Researcher: The target is the cyclin-dependent kinases regulatory subunit, with this sequence: MPADQIQYSEKYYDEKFEYRHVILPADLAKHVPKAHLMTETEWRNLGVQQSPGWVHYMMHAPEPHVILFRRRRVDEKPQPQVATQTQTGAGPATANVCG

The starting minibinder is: QRSRHGPITMREVVREFLSAGPGEALRMMREYGATPVLVHLVHFVKRGGPAERVVRALEEYRDAVREEDPRLARKLERYIRYFRELARQQ

In silico complex, binder last:
């Protein structure tokens, strides 16, 4: 399965953001939009699996198969985050579905 | 800062990288990963850093690593072309 070939980087940091990139195999990379940043739904549909809150924040023209993600730091040491830690991680409108 | 159990920030790495010589720059790309360094050079330029300075550094580094690591040299060449385009926009 092509998604098994996705490579996930370790996190790296600036003052405000933590960053990660993923490297897509060629079969998936051909589906990366060339003219817009992907929504969470779009990159999850490519098979990228990571906790909510990651934002595709910049087109990476030099290596289009490398997808750049960031999210704002929450003043925590690196620690595991579950995909559902915050309802807003996937998008602000997904809260309270199961009321 | 924060608790220092994590790695140095990439902003600090990039600042040092741009003033390093080719040997030190190669070591830094191997230590921190070439992709994170090159991506944060893009951040540097997008935040107003001089793209022409990045171009000159990468050209020097590409030439210096060509024999030792031709795959890295080709990767650097892709980024040099990209940074030249950014330089024209500044």
């Amino acid at each position: 399965m092509p998604a098994d070939q996705i490579q996930y980087s370790e996190k790296y940091y600036d003052e405000k953001f933590e960053y990660r990139h993923v490297i897509l195999p060629a079969d998936l990379a051909k589906h990366v939009p060339k003219a817009h940043l992907m929504t969470e739904t779009e990159w999850r549909n490519l098979g990228v699996q990571q906790s909510p809150g990651w934002v595709h924040y910049m087109m990476h023209a030099p290596e289009p198969h490398v997808i750049l993600f960031r999210r704002r730091r929450v003043d925590e040491k690196p620690q595991p985050q579950v995909a559902t830690q915050t309802q807003t991680g996937a998008g602000p409108a997904t809260a309270n579905v199961c009321g | 800062q924060r608790s220092r159990h994590g790695p140095i920030t990439m902003r600090e790495v990039v600042r040092e990288f741009l003033s390093a010589g080719p040997g030190e720059a190669l070591r830094m790309m191997r230590e921190y990963g070439a992709t994170p360094v090159l991506v944060h050079l893009v951040h540097f330029v997008k935040r107003g850093g001089p793209a022409e300075r990045v171009v000159r550094a990468l050209e020097e580094y590409r030439d210096a690593v060509r024999e030792e690591d031709p795959r890295l040299a080709r990767k650097l060449e892709r980024y040099i072309r990209y940074f030249r385009e950014l330089a024209r926009q500044q």

Modeller: All structures and binding effects here are computed predictions, and none is an experimental measurement.

Researcher: The first step changes the binder by R11H/R78H. How does it fare?

Modeller: It underperforms the starting design in silico. R11, in helix 1, forms a salt bridge with the target's E15, and R78, in helix 5, forms one with the target's E63. The shorter, mostly uncharged histidines only graze the surface. Losing those bridges may explain the drop, though neither change is tested alone. The starting design remains the parent, the best so far, on which the next step builds.

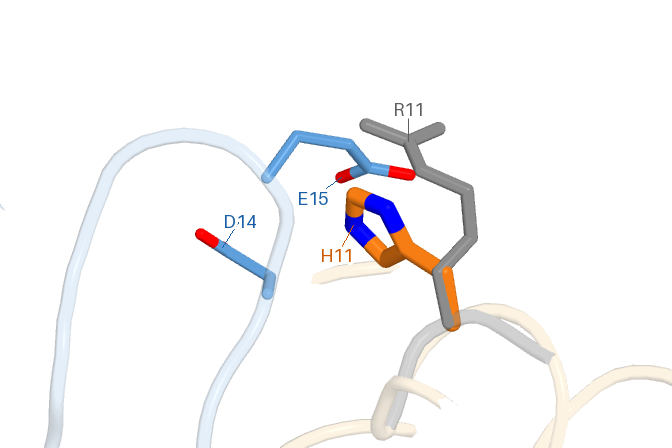
R11H beside the target's D14 and E15, with the old side chain gray, the new one orange and target residues blue. The close-ups each come from a single predicted structure, whose polar contacts are dashed; the text follows the consensus of the predictions, so the two can differ.

Researcher: What about M10L/H40Q?

Modeller: Predicted affinity is far lower. In the parent, M10 in helix 1 packs against the target's Y12 and makes a backbone hydrogen bond with Y13, while H40 in helix 3 rests on the target's Y12 and Y19. Neither replacement holds a steady contact, and the binder shifts. Both changes disturb the same aromatic patch, which probably needs close packing.

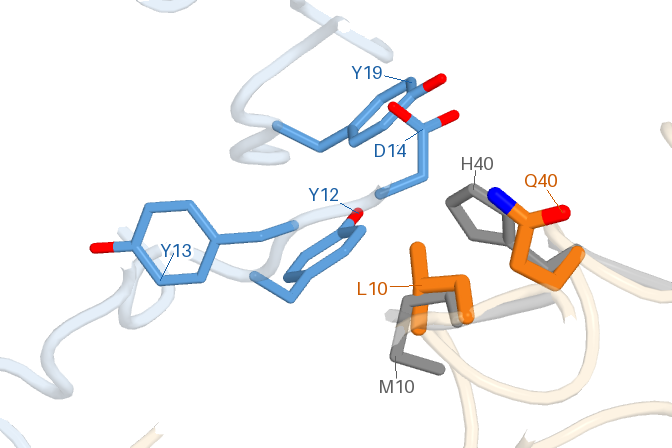
M10L/H40Q with the target's Y12, Y13, D14 and Y19.

Researcher: What does V39F do by itself?

Modeller: It underperforms badly in silico. V39, in helix 3, sits against the target's L68, and phenylalanine touches both L68 and V66. The added contact does not explain the loss. My inference is that the site suits a small hydrophobic side chain and accommodates a ring poorly.

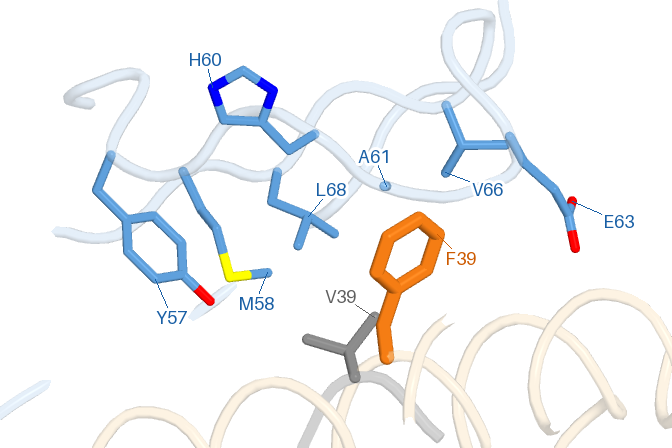
V39F among target residues including Y57, H60, V66 and L68.

Researcher: And T35S, one turn earlier in that helix?

Modeller: Predicted affinity falls sharply. T35 packs against H21 on a target strand, whereas serine hydrogen-bonds to the target's loop residue E63. The binder moves, and its H40 and H43 lose their packing on the target's Y19 and M58, respectively. Serine lacks only threonine's methyl group, so that group may help seat the helix.

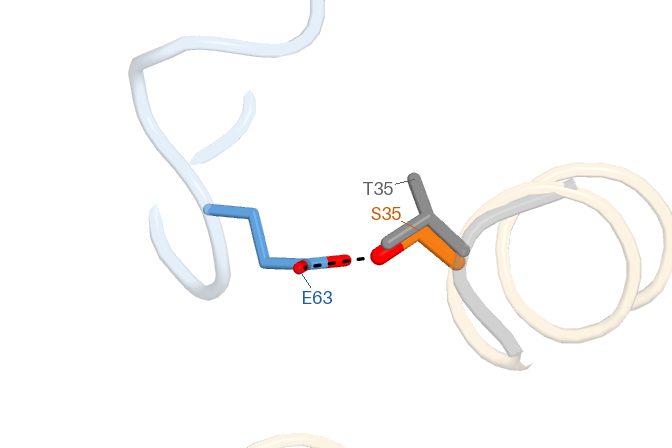
T35S with the target's E63.

Researcher: How does V39I/R78F compare with the parent?

Modeller: It underperforms by a wide margin in silico. Isoleucine keeps the contact with the target's L68 and reaches H21 too, while F78 gives up the salt bridge to the target's E63 and finds no lasting partner. The result fits a size limit at position 39, but the pair does not isolate that effect.

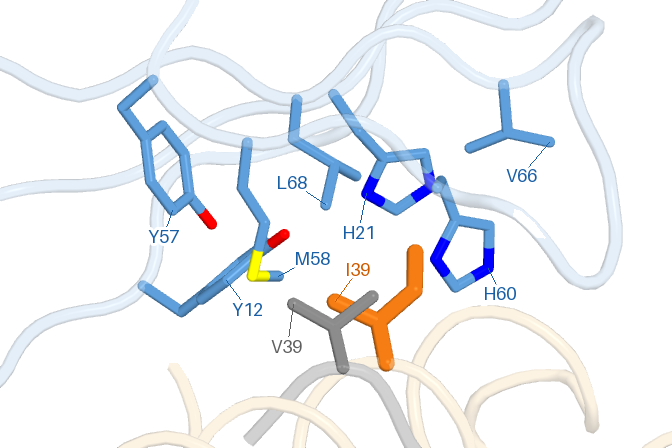
V39I among target residues including H21, V66 and L68.

Researcher: Next comes Y79I/Y82L, both in helix 5.

Modeller: Predicted affinity is much lower. These tyrosines lie against a target loop. Y79 packs on H60, P62 and E63 and hydrogen-bonds to H60 and E63, while Y82 covers A61 and P62. Leucine keeps the contacts at 82, but I79 retains only P62. The pose shifts, and the binder's P7, T9 and M10 lose packing on the target's Y12 to D14 stretch.

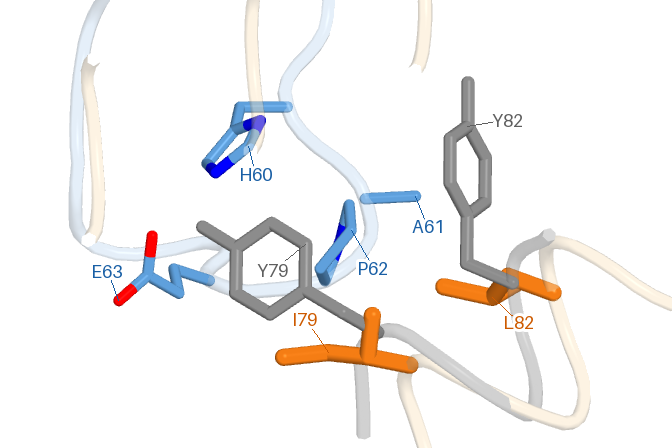
Y79I/Y82L against the target's H60, A61, P62 and E63.

Researcher: What if Y79I is made alone?

Modeller: It also underperforms heavily in silico, so this change is enough for a large loss. I79 has no stable contact, the binder moves, and the salt bridges from its R47 to the target's D14 and from its R78 to the target's E63 disappear. Tyrosine probably suits this loop because it combines a flat packing surface with a hydroxyl for hydrogen bonding.

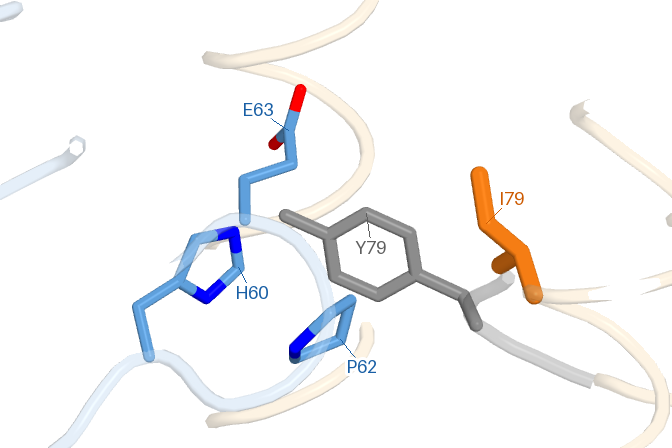
Y79I with the target's H60, P62 and E63.

Researcher: What happens with K75D/Y82L?

Modeller: Predicted affinity drops steeply. K75, in helix 5, packs against the target's E63 and forms a salt bridge with it. Aspartate makes no steady contact, and L82 holds only the target's P62 as the pose shifts. An acid near E63 could be repelled, although the loss of the ring at 82 may also contribute.

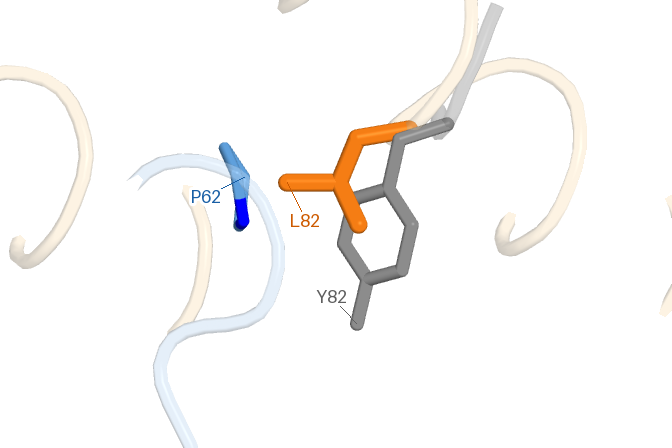
Y82L with the target's P62.

Researcher: And R47K/Y79S?

Modeller: The pair plainly underperforms in silico. Lysine at 47, in helix 3, keeps the positive charge but loses arginine's salt bridge to the target's D14. S79 just brushes the target's P62, without tyrosine's hydrogen bonds. That again suggests Y79 matters, though the contacts do not explain why the loss is milder than with Y79I. The parent is still the starting design.

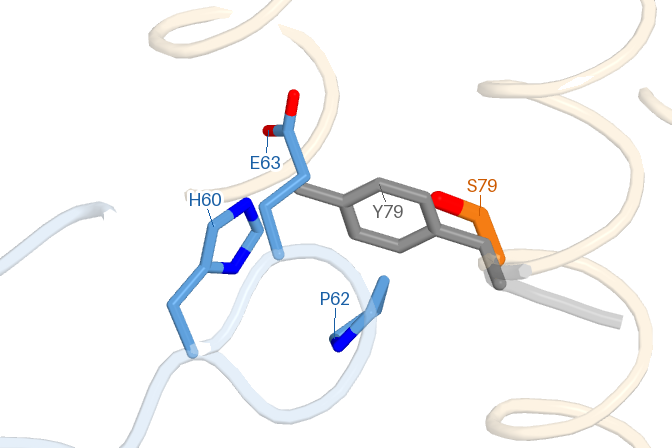
Y79S with the target's H60, P62 and E63.

Researcher: What does P36M do?

Modeller: It outperforms the parent in silico. P36, in helix 3, packs against the target's Y12 and H21. Methionine keeps both and also reaches A83, toward the target's C-terminus. The binder settles differently, with its T35 gaining the target's I23 and V66, and its R47 hydrogen-bonding to the target's Y19. In exchange, the binder's P7 and T9 lose their packing, and M10 loses its backbone hydrogen bond. A longer, flexible hydrophobic side chain may let helix 3 fit the strands better. P36M is carried forward as the new parent.

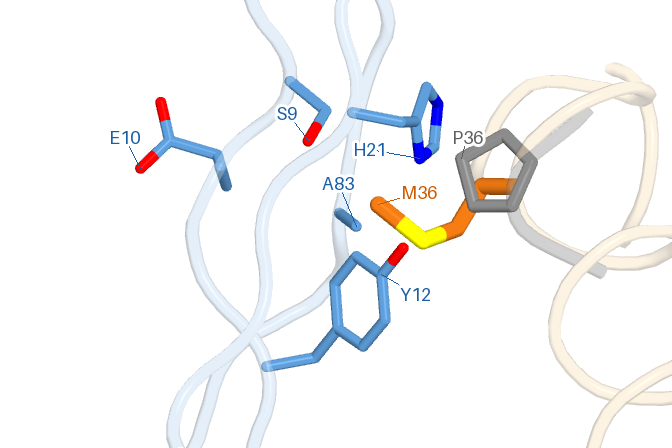
P36M with the target's S9, E10, Y12, H21 and A83.

Researcher: On that parent, how does V39F/R78K do?

Modeller: Predicted affinity is far lower. F39 touches the target's Y12 and Y57 as well as L68, but the binder shifts and its T35 loses the target's I23. K78 only skims the target's P62, with no bridge to E63. Since V39F was harmful alone on the earlier parent, bulk at 39 is the likelier cause.

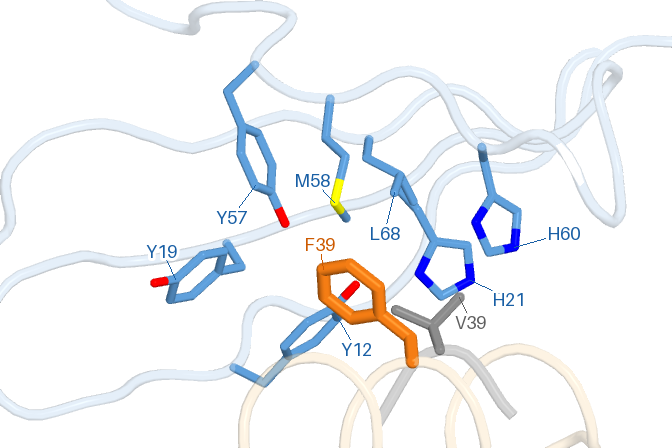
V39F among target residues including Y12, Y57 and L68.

Researcher: What about Y79Q/Y82M?

Modeller: It underperforms severely in silico. The prediction yields no reliable pose, so the new contacts cannot be described. Glutamine can hydrogen-bond and methionine can pack, but together they apparently cannot replace the tyrosine rings on the target's H60 to E63 loop.

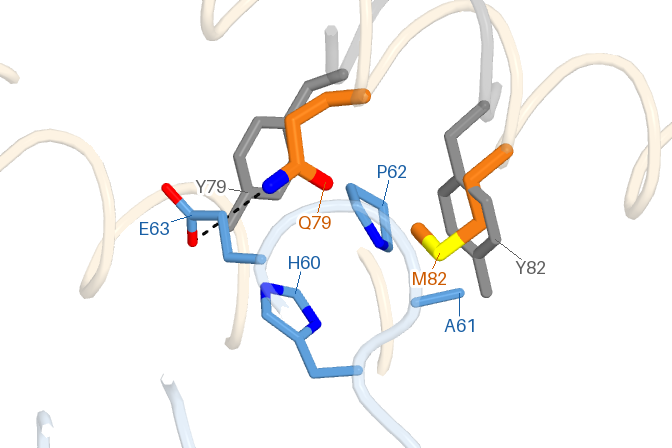
Y79Q/Y82M with the target's H60, A61, P62 and E63.

Researcher: The next step is G33S/V42A.

Modeller: Predicted affinity is much lower. Position 33, in a binder loop, has no steady target contact before or after. Position 42, in helix 3, only grazes the target's M58 and H60 as either valine or alanine. Those contacts explain little, yet the pose shifts: the binder's T35 loses the target's H21 and I23, and its M36 loses Y12. Perhaps glycine permits a backbone shape that positions helix 3, or valine supports the helix's packing.

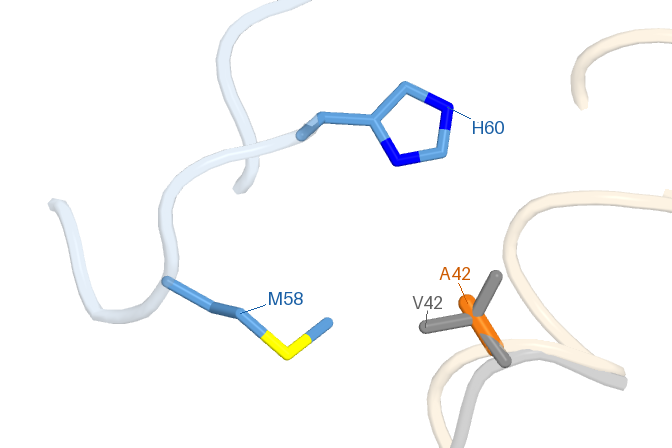
V42A with the target's M58 and H60.

Researcher: How does M10F/K75Y turn out?

Modeller: It underperforms the parent greatly in silico. M10 packs against the target's Y12 and Y19 in this parent, and phenylalanine adds Y13. Y75 still packs on the target's E63, with a hydrogen bond in place of the salt bridge. The pose moves, so the rigid rings may fit less well than the flexible chains they replace, but the contacts do not reveal which is responsible.

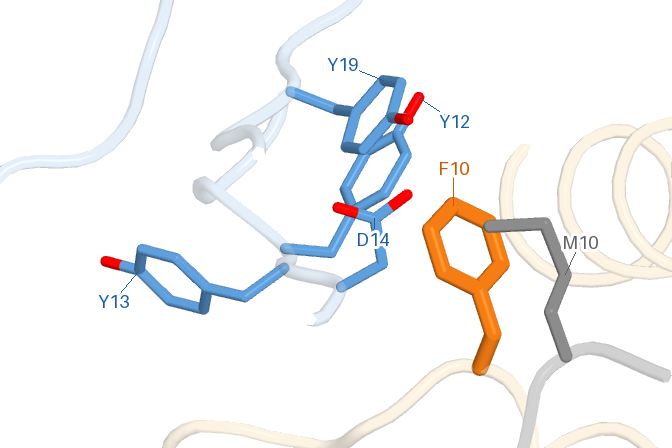
M10F with the target's Y12, Y13, D14 and Y19.

Researcher: And K75T/R78L?

Modeller: Predicted affinity is about unchanged, and the parent stays. Both salt bridges to the target's E63 vanish, leaving threonine and leucine in only glancing contact with that loop. The bridges therefore seem dispensable here, perhaps because exposed charge pairs gain little over contact with water. This cautions against blaming earlier losses simply on broken bridges at 75 or 78.

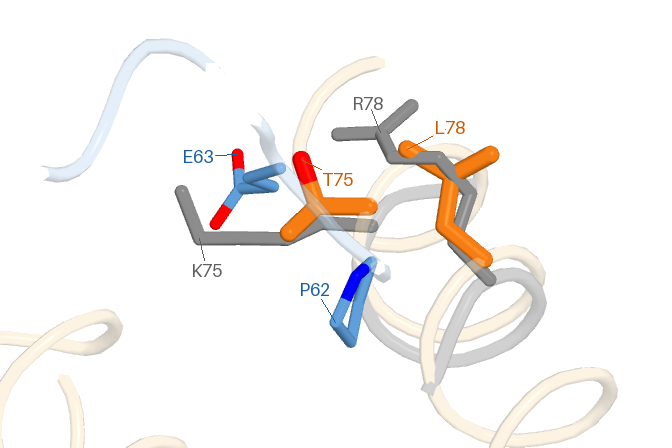
K75T/R78L with the target's P62 and E63.

Researcher: What does H40I/R47F do?

Modeller: It outperforms the parent in silico and is carried forward. Isoleucine packs against the target's Y12, as histidine did, but with a wholly nonpolar side chain. F47 gives up the salt bridge to the target's D14 and the hydrogen bond to Y19, and lightly touches Y57, M58 and R70. As the pose shifts, the binder's P7 regains the target's Y13, and its I8 packs on the target's Y12 and forms a backbone hydrogen bond with Y13. Better seating on that aromatic patch may explain the gain, though neither change can be credited alone.

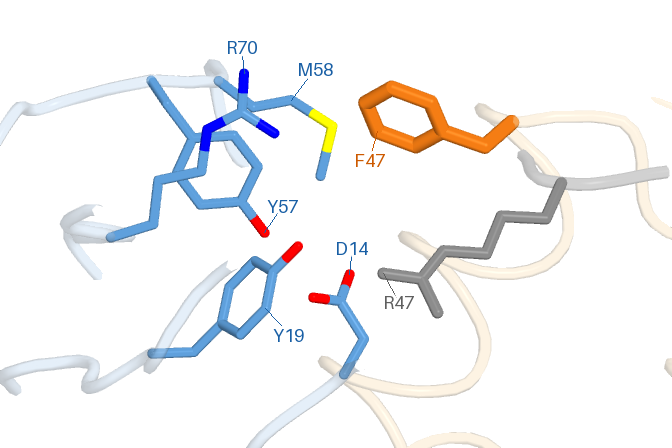
R47F with the target's D14, Y19, Y57, M58 and R70.

Researcher: Which design is best overall?

Modeller: The one carrying P36M/H40I/R47F. Its predicted affinity is far higher than the starting design's, and its interface is modelled with confidence. Its sequence is: QRSRHGPITMREVVREFLSAGPGEALRMMREYGATMVLVILVHFVKFGGPAERVVRALEEYRDAVREEDPRLARKLERYIRYFRELARQQ

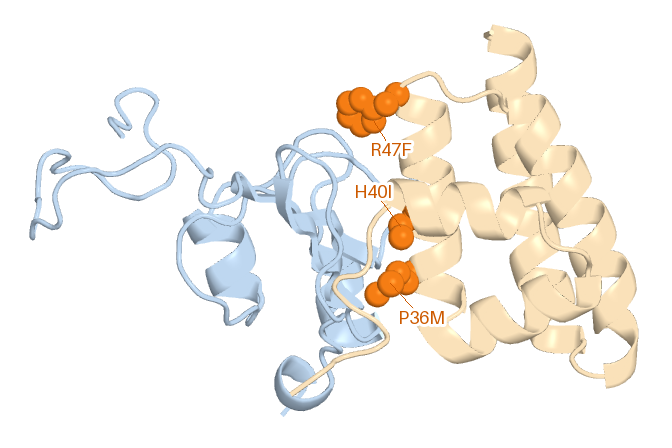
The final complex, with the target pale blue, the binder pale orange and side chains that differ from the start as orange spheres.

Researcher: So what does this target want from a binder?

Modeller: The predictions favor closely fitted, largely hydrophobic packing from helix 3. That means threonine at 35 against the target's H21, I23 and V66, methionine at 36 against its Y12 and H21, and a small valine at 39 on its L68. Isoleucine at 40 and phenylalanine at 47 are favored as a pair. The binder's H43 packs on the target's Y19 and Y57 and hydrogen-bonds to Y57, though it is never varied.

On one flank, the binder's P7, I8 and M10 cover the target's Y12 and Y13 with packing and backbone hydrogen bonds. On the other, the predictions favor tyrosine at 79 for ring packing and hydrogen bonds to the target's H60 to E63 loop, with the binder's Y82 alongside. The salt bridges from 47, 75 and 78 appear replaceable.

The clearest changes to avoid are a ring at 39, serine at 35 and loss of the tyrosine at 79. Replacing M10, G33, V42 or Y82, or putting an acid or a ring at 75, also looks risky, though that evidence comes only from paired changes. Extra contacts alone do not promise higher predicted affinity, and the fit of the whole binder seems to matter more.